# Mutating a helical minibinder against ARL6

Target sequence: MGSASSSFFQTTEHPIVLLGLDHAGKTTVLYRLKKQKMVLPTPTVGFNCETIKVSHGPARGHTFVLWDVGGQENYRLLWPHYVKTSTALIFILDASDQQKFEEAKVELDTILQSIPNPDKFPLILLANKQDKPEAASLETIINTFTNDLQENFIIKILLCTAVTGEGLENFFPEVLSAIQQSKRANR

Starting binder sequence: MASALSPEEEEEMVKEILEKIEEKGLSKEEKQELYQQVIKSVAELIIQNRKKYSIEEMKEIPKRVIRILPEENREEARKEFSKVLQ

This is the structural model for those sequences.
């Protein structure tokens, strides 16, 4: 029984990678996006890979293969492997821990510089922990992380609270939009 | 950018990762955990990209990766990659 009105084309399957410093909330985001009963998240030691087929909304019929790769310093050695095989980078930031912004920006820049020709590669920045009063403003996040990247990347910023799921409602449509923009720019 | 790596590109990427692991001054247990994760990541990436690989490429990637792994890690790699090639 065919239930999906999805495309029969291979372009409906999108490998994406979730990166970010340890404790930024990557594993919690992954579990919220799965919309499944999950054991309480633990920090990622290596990687998790989940396949999510979107059944409703503007991204309906698209499948996302999400790689959640460890954010501890030693596991950052694995990041280039996943970025080079993905169609979009999701970089998750603890917006409430501004002491870590410089480290996070250094790591983001390092991984983006490993892409020899970015050609409008999609970058989705998840500014997590918006429930915290010390969460940085959108303006601060833009100025710290994205102003210097605008010419080479297609950038989307989502403000979210992963523990509740707030702000993640449009995650897949926004990622799909960025991927499609990237493909059009590279024709 | 977001395309499956050729067997040569995969080998080169893994080699760089292995070299950086050795440079870090990690304990033996920490190194072994990272080597295990490299093996699993290669296996899973082959699975996720299998529609983009020829049968020959799917066999060649494991061969190339195994030969650059430390000897003590090769048997585990053979086991993991055999699951992929099923």
């Amino acid at each position: 029984m065919g239930s999906a009105s999805s495309s029969f084309f291979q372009t409906t399957e999108h490998p994406i990678v979730l990166l970010g410093l340890d404790h930024a909330g990557k594993t919690t985001v992954l579990y919220r996006l799965k919309k499944q009963k999950m054991v309480l998240p633990t920090p990622t030691v290596g990687f998790n890979c989940e396949t999510i087929k979107v059944s409703h909304g503007p991204a309906r019929g698209h499948t996302f293969v999400l790689w959640d790769v460890g954010g501890q310093e030693n596991y950052r050695l694995l990041w280039p492997h996943y970025v080079k095989t993905s169609t979009a980078l999701i970089f998750i930031l603890d917006a409430s821990d501004q002491q870590k912004f410089e480290e996070a920006k250094v790591e983001l820049d390092t991984i983006l510089q490993s892409i020899p020709n970015p050609d409008k590669f999609p970058l989705i920045l998840l500014a997590n922990k918006q429930d915290k009063p010390e969460a940085a403003s959108l303006e601060t996040i833009i100025n710290t992380f994205t102003n210097d990247l605008q010419e080479n990347f297609i950038i989307k910023i989502l403000l979210c609270t992963a523990v509740t799921g707030e702000g993640l409602e449009n995650f897949f449509p926004e990622v799909l939009s960025a991927i499609q923009q990237s493909k059009r720019a590279n024709r | 950018m977001a395309s499956a790596l050729s067997p040569e590109e995969e080998e080169e990427m893994v080699k760089e990762i292995l070299e950086k692991i050795e440079e870090k001054g990690l304990s033996k247990e920490e190194k072994q955990e990272l080597y295990q994760q490299v093996i699993k990541s290669v296996a899973e990436l082959i699975i996720q990209n299998r529609k983009k690989y020829s049968i020959e490429e799917m066999k060649e990637i494991p061969k190339r990766v195994i030969r650059i792994l430390p000897e003590e890690n090769r048997e585990e790699a053979r086991k993991e990659f055999s699951k992929v090639l099923q």

The target was ADP-ribosylation factor-like protein 6 (ARL6) from Panagrolaimus, and the binder was an 86-residue minibinder. The site combined a helical stretch of the target, from N74 to T85, with a neighboring strand surface carrying F47, C49, V65 and W67. At the start, binder helix 1 ran along target L77, L78, H81 and K84. Helix 2 reached from target N74 and Y75 across the aromatic side chains of F47, Y82 and W67, while the binder's N-terminal loop lay near target T85, S86, T87 and F121.

All structures and outcomes described here came from computation, and none was measured in an experiment. A script chose the mutations and applied them to the best design so far, called the parent. Mutations always refer to the binder.

1. The first design combined L26S and L45Y. L26, in the loop between helices 1 and 2, rested on target N74, and L45, on helix 2, lay against target W67 and H81. Together the mutations tended to worsen predicted binding, and the starting design remained the parent. The variant could not be placed on the target with confidence. Tyrosine may have been too bulky between two target rings, or serine may have removed useful support from the loop.

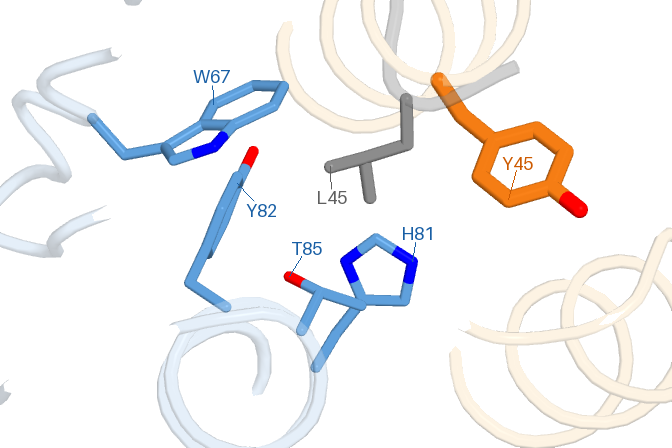
Binder L45Y beside target W67, H81, Y82 and T85, with the old side chain gray, the new one orange and target residues blue, as in all the close-ups. Throughout, dashed lines are the polar contacts of just the one model drawn; the text follows the consensus of the predictions, so the two can differ.

2. L26I changed the same loop leucine, and E33A removed a helix 2 glutamate that hydrogen-bonded to target Y75. In terms of predicted binding, the pair was neither a gain nor a loss, and it was not kept. Both new residues only grazed their old partners, while binder Q37 came to rest on target Y75. The hydrogen bond seemed dispensable, perhaps because Q37 partly covered for it.

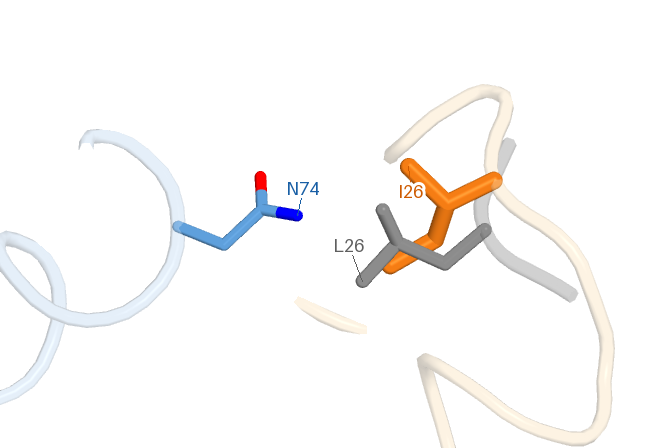
Binder L26I beside target N74.

3. S3R altered an N-terminal serine that brushed target K84 and T85, and L45H replaced the leucine against target W67 and H81. Relative to the parent, these mutations did not appreciably alter the modelled association, so the parent stayed. R3 found no stable partner, and H45 lay against target W67 and T85. Binder E16 gained a salt bridge to target K84, while binder E10 and L26 lost packing against target H81 and N74, respectively. Position 45 apparently could accommodate a polar ring smaller than tyrosine.

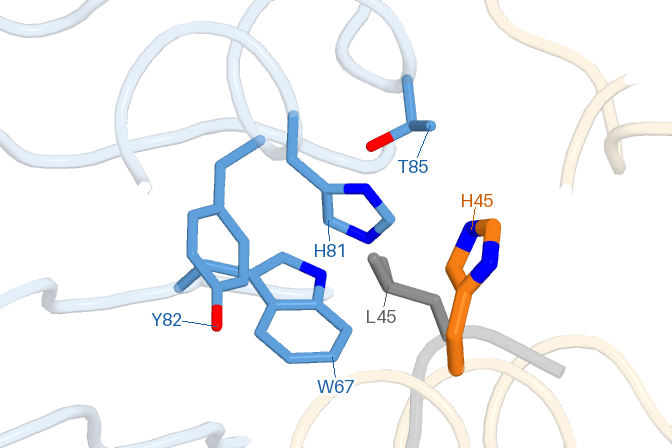
Binder L45H among target W67, H81, Y82 and T85.

4. A2S changed an alanine lying on target S86 and T87, and K20W replaced a helix 1 lysine lying along target L77. The variant seemed, by prediction, to bind less strongly than the parent and was dropped. It had no reliable docked arrangement, so no new contacts could be read. Exchanging a flexible, charged chain for a rigid indole was the more drastic change, but its effect was not isolated.

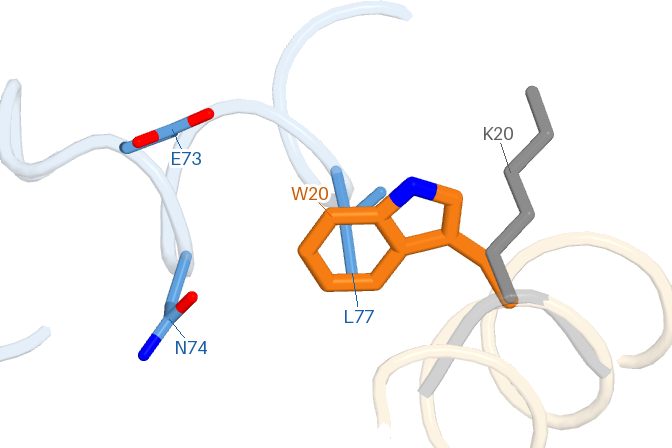
Binder K20W near target E73, N74 and L77, with the variant overlaid on the parent's pose.

5. Next came S3T, at the serine near target K84 and T85, and K51R, at a helix 2 lysine that just reached target Q10. This pair tended to leave predicted binding alone and was not retained. T3 made the same glancing contacts as serine, and R51 formed a salt bridge with target E13. An ion pair at the rim of an interface competes with water, which may be why it brought no clear benefit.

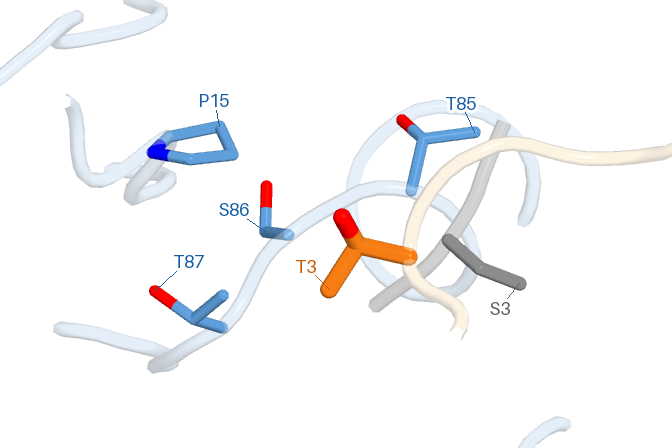
Binder S3T near target P15, T85, S86 and T87.

6. V38L and Q48H both fell on helix 2. V38 scarcely reached target L78, whereas Q48 lay across target C49, V65 and W67. In terms of computed binding, this design was an improvement, and it became the parent. L38 now sat against target L78, and H48 kept all three of the glutamine's partners. Binder V42 gained contact with target H81, and binder E44 lost contact with target C49. The longer leucine plausibly filled a hydrophobic gap, and the flat imidazole may have suited the strand surface, though the two contributions could not be separated.

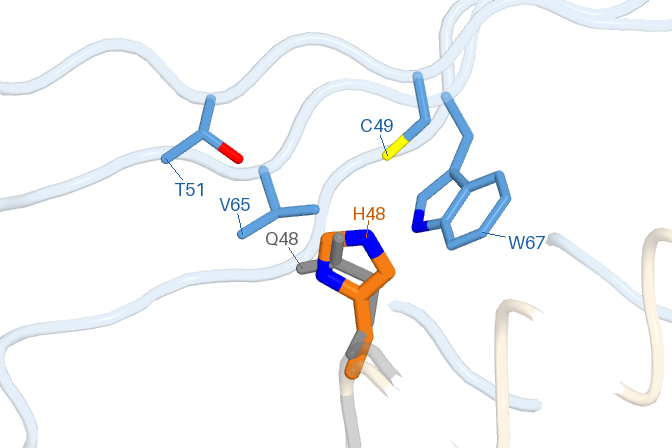
Binder Q48H against target C49, T51, V65 and W67.

7. M1S shortened the first residue, by now only loosely touching target F121 and S182. L45Q replaced the leucine, which in this parent contacted target W67, H81 and T85. The two mutations strengthened the predicted association and were carried forward. S1 had no persistent contact, but Q45 kept the leucine's three partners and added a hydrogen bond to target T85. Binder S41 also gained a hydrogen bond to target Y82. Glutamine likely suited this partly polar spot because it was slim enough to fit and could engage the threonine, although M1S may have contributed too.

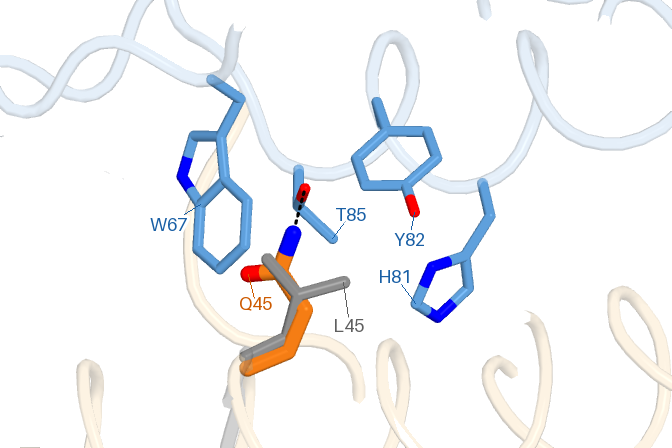
Binder L45Q among target W67, H81, Y82 and T85.

8. This design carried A2S, M13L and K40E. A2 rested on target S86, M13 on helix 1 lay against target H81 and K84, and K40 on helix 2 lay along target F47. The triple variant appeared in the modelling to bind more strongly than the parent, and took its place. S2 had no lasting contact, while L13 and E40 kept their predecessors' partners. The new interactions came from binder Q37, which met target L78 and hydrogen-bonded to target Y82. Helix 2 may have settled more closely, but the contacts did not reveal which mutation was responsible.

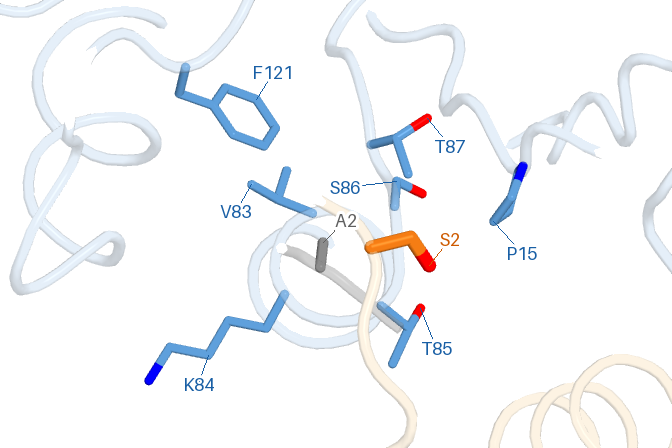
Binder A2S near target P15, K84, T85, S86, T87 and F121.

9. E40F and E44Q replaced two helix 2 glutamates. Both touched target F47, and E44 also touched target W67. The pair tended to worsen predicted binding and was discarded. F40 lay against target G46 and F47, while Q44 contacted target V45 and W67 and hydrogen-bonded to the V45 backbone. Other contacts appeared, including binder L13 with target P80 and binder H48 with target P15, but H48 left target W67 and binder V42 left target H81. The added ring may have shifted helix 2, so that the new contacts came at the cost of its overall fit.

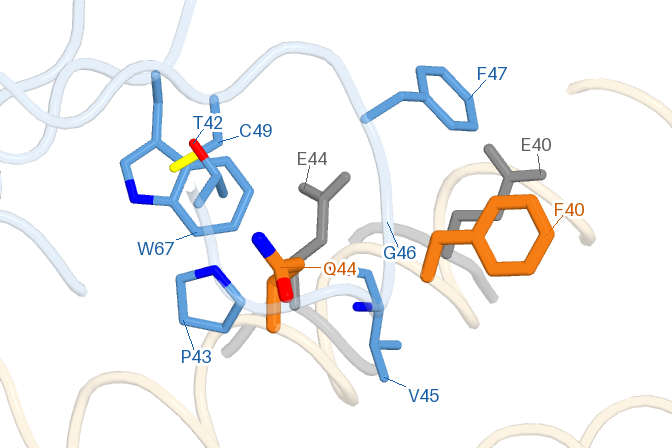
Binder E40F and E44Q near target V45, G46, F47, C49 and W67.

10. L13Y replaced the leucine against target H81 and K84. Q37N shortened a glutamine that lay on target Y75 and L78 and hydrogen-bonded to target Y82. For predicted binding, this was a large step backward, and the parent was kept. No trustworthy complex emerged. Tyrosine could have crowded helix 1 against the target, asparagine could have fallen short of target Y82, or both could have happened.

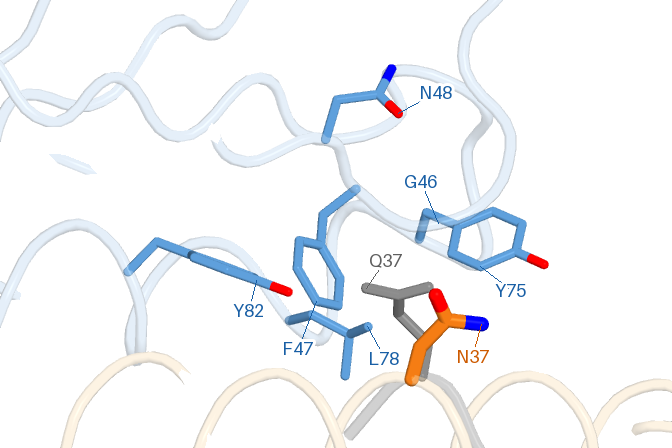
Binder Q37N near target G46, F47, Y75, L78 and Y82.

11. E10R and K20R put two arginines on helix 1. E10 had lain against target H81 and hydrogen-bonded to it, while K20 by now only skimmed target L77. Relative to the parent, the mutations strengthened the modelled association, and both were carried forward. R10 made only light contact with target H81 and T85, but R20 hydrogen-bonded to the backbone of target L77 and lay against target P80. Binder I17 also reached target P80, binder S41 met target F47, and binder S3 formed a backbone-to-backbone hydrogen bond with target T85, although binder V42 lost target H81. Arginine's long reach and good fit to carbonyl oxygens made R20 a plausible anchor, without proving it the source of the gain.

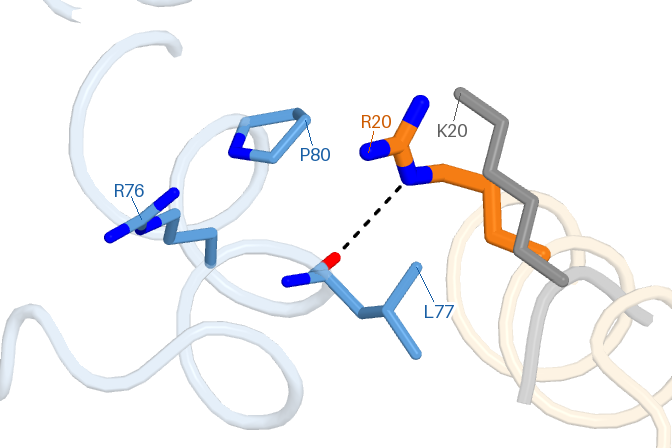
Binder K20R beside target R76, L77 and P80.

12. E23K reversed the charge of a helix 1 residue with no regular target contact. It came with Q37N, at a glutamine now touching target G46, F47, Y75 and L78 and hydrogen-bonding to target Y82. The variant seemed likely, from the prediction, to bind about as strongly as the parent, and was not adopted. K23 stayed clear of the target, and N37 retained only target Y75 and L78. Binder I21 gained target L77, while binder S3 lost its backbone bond. The hydrogen bond to target Y82 thus appeared expendable here, which shifted suspicion for design 10 toward L13Y.

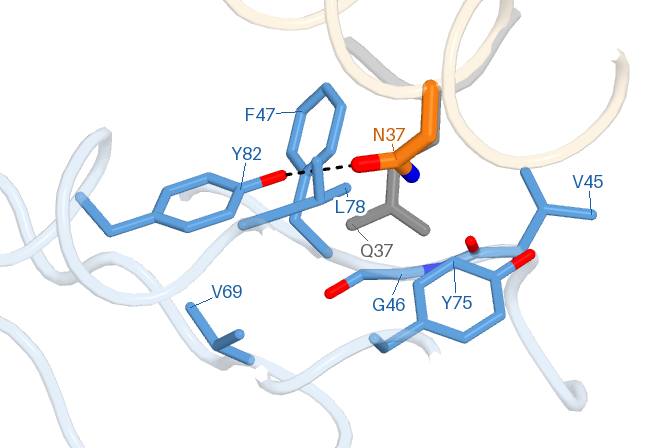
Binder Q37N near target V45, G46, F47, V69, Y75, L78 and Y82.

13. S2A restored alanine at a position that grazed target K84 and T85, and L13Y again replaced the leucine against target H81 and K84. This combination tended to weaken predicted binding, so the parent stood. A2 behaved much as serine had, but Y13 kept only target K84. Binder I17 lost target P80, and binder S3 lost both its packing and its backbone bond with target T85. The pattern suggested that the larger ring displaced helix 1 and the loop preceding it.

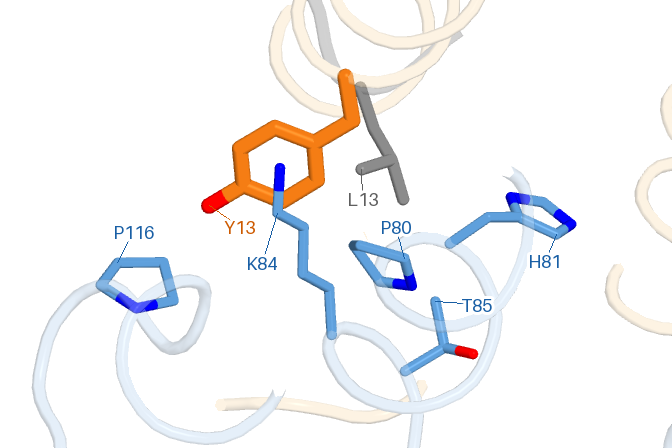
Binder L13Y near target P80, H81, K84, T85 and P116.

14. S3R changed the serine whose backbone bonded to target T85, and E44Q neutralized the glutamate now lying on target C49 and W67. In terms of expected binding, the design neither gained nor lost, and it was set aside. R3 spread across target K84, T85 and S86 and hydrogen-bonded to the S86 backbone, while Q44 kept only target W67. The loop seemed able to trade one attachment for another. The tolerance of Q44 also made E40F the likelier culprit in design 9.

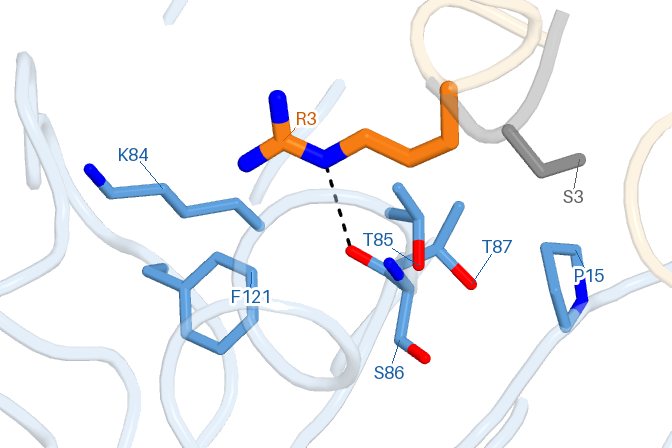
Binder S3R near target P15, K84, T85, S86, T87 and F121.

15. R10Q, I21H and K24Q all lay on helix 1. R10 brushed target H81 and T85, I21 brushed target L77 and L78, and K24 rested on target L77. The three mutations greatly weakened the predicted association and were rejected. The binder's position on the target became uncertain. Histidine may have suited the two target leucines poorly or disturbed the binder's own packing, but the loss of two positive charges could also have mattered.

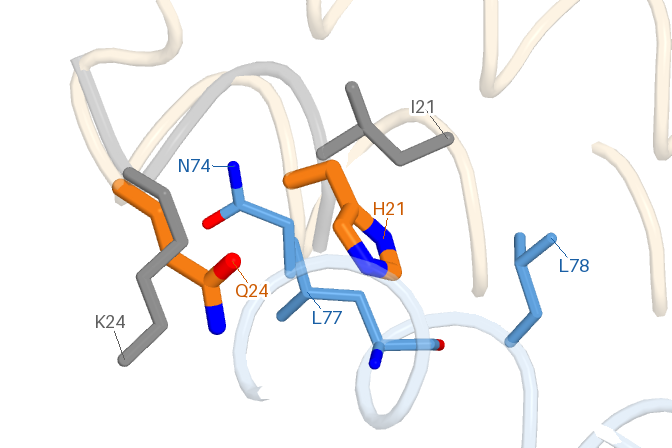
Binder I21H and K24Q near target N74, L77 and L78, with the variant superposed on the parent's pose.

16. S1G and R10V changed two lightly engaged residues. S1 skimmed target K84, S86, T87 and F121, and R10 skimmed target H81 and T85. The variant was predicted to bind far less strongly than the parent and was not kept. It gave no dependable pose, a result that such faint contacts did not explain. Valine is a poor helix former, and this design and the previous one both removed R10, so the arginine may have mattered more than its contacts implied.

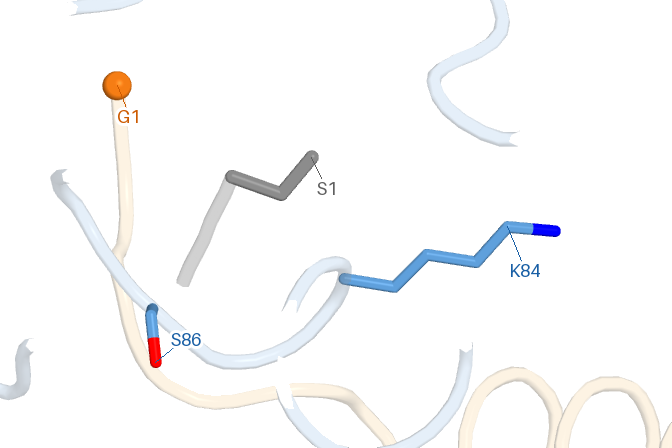
Binder S1G near target K84 and S86, with the variant overlaid on the parent's pose.

17. L13F put a ring in place of the leucine against target H81 and K84. Q37K replaced the glutamine nestled among target G46, F47, Y75, L78 and Y82. The pair tended to worsen predicted binding sharply, and the parent remained. Again the complex could not be modelled with confidence. Phenylalanine may have crowded the site as tyrosine seemed to, and lysine would have brought a charge into a largely nonpolar pocket. Either could have been enough.

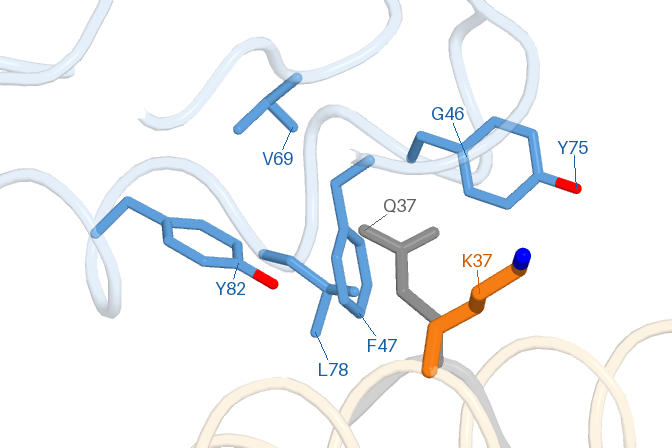
Binder Q37K among target G46, F47, V69, Y75, L78 and Y82.

18. S1M restored methionine at the lightly attached N terminus, and L34M replaced a helix 2 leucine seated on target N74, Y75 and L78. In terms of computed binding, this was a large step backward, and neither mutation was retained. M1 lay against target K84, I115 and F121, M34 kept the leucine's partners, and binder K24 gained a salt bridge to target E73. However, binder R20 lost its bond to the target L77 backbone, and binder Q37 lost target Y75 and L78. Gains at the edges apparently came with a looser center, though either methionine could have caused it.

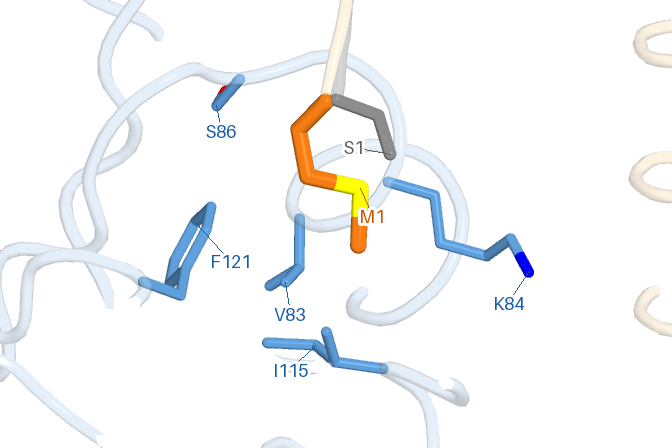
Binder S1M near target V83, K84, S86, I115 and F121.

The best design overall was design 11, which carried M1S, A2S, E10R, M13L, K20R, V38L, K40E, L45Q and Q48H. It was predicted to bind far better than the starting design, and its interface was modelled with confidence.

Final binder sequence: SSSALSPEEREELVKEILERIEEKGLSKEEKQELYQQLIESVAEQIIHNRKKYSIEEMKEIPKRVIRILPEENREEARKEFSKVLQ

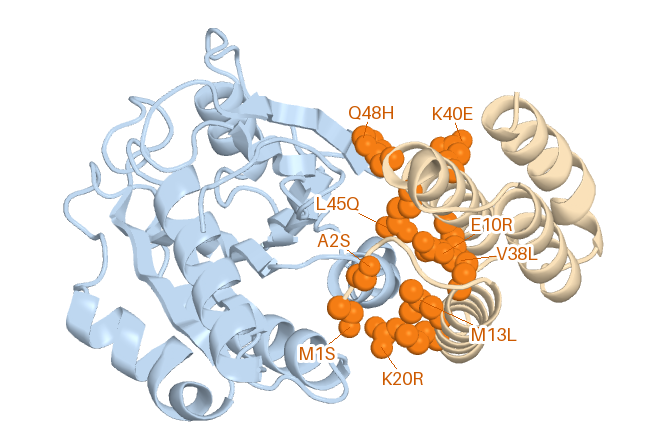
The whole final complex, with the target pale blue, the binder pale orange and the side chains that differ from the start shown as orange spheres.

The predictions favored a binder that covered the target's helical stretch with aliphatic side chains and placed polar groups where they had partners. On binder helix 1, that meant leucine at 13 against target H81 and K84, isoleucine at 17 against target P80 and H81, and arginine at 20 reaching the target L77 backbone. Binder E16 paired with target K84 and binder K24 rested on target L77, while arginine at 10 seemed worth keeping despite its light contact.

On binder helix 2, the favored residues were leucine at 34 over target N74, Y75 and L78, leucine at 38 near target L78 and H81, and a neutral amide at 37 beside target Y75 and L78. A small serine at 41 sat among target F47, H81 and Y82. Farther along, E40 lay on target F47, glutamate or glutamine at 44 covered target W67, glutamine at 45 hydrogen-bonded to target T85, and histidine at 48 covered target C49 and V65.

The predictions argued most consistently against an aromatic ring at binder position 13. Designs with large aromatics at 20, 40 or 45, lysine at 37, histidine at 21 or methionines at 1 and 34 also fared worse, although each of these changes came with others. Extra salt bridges and terminal contacts at the rim brought no clear predicted benefit, and preserving the fit of the two helices appeared to matter more.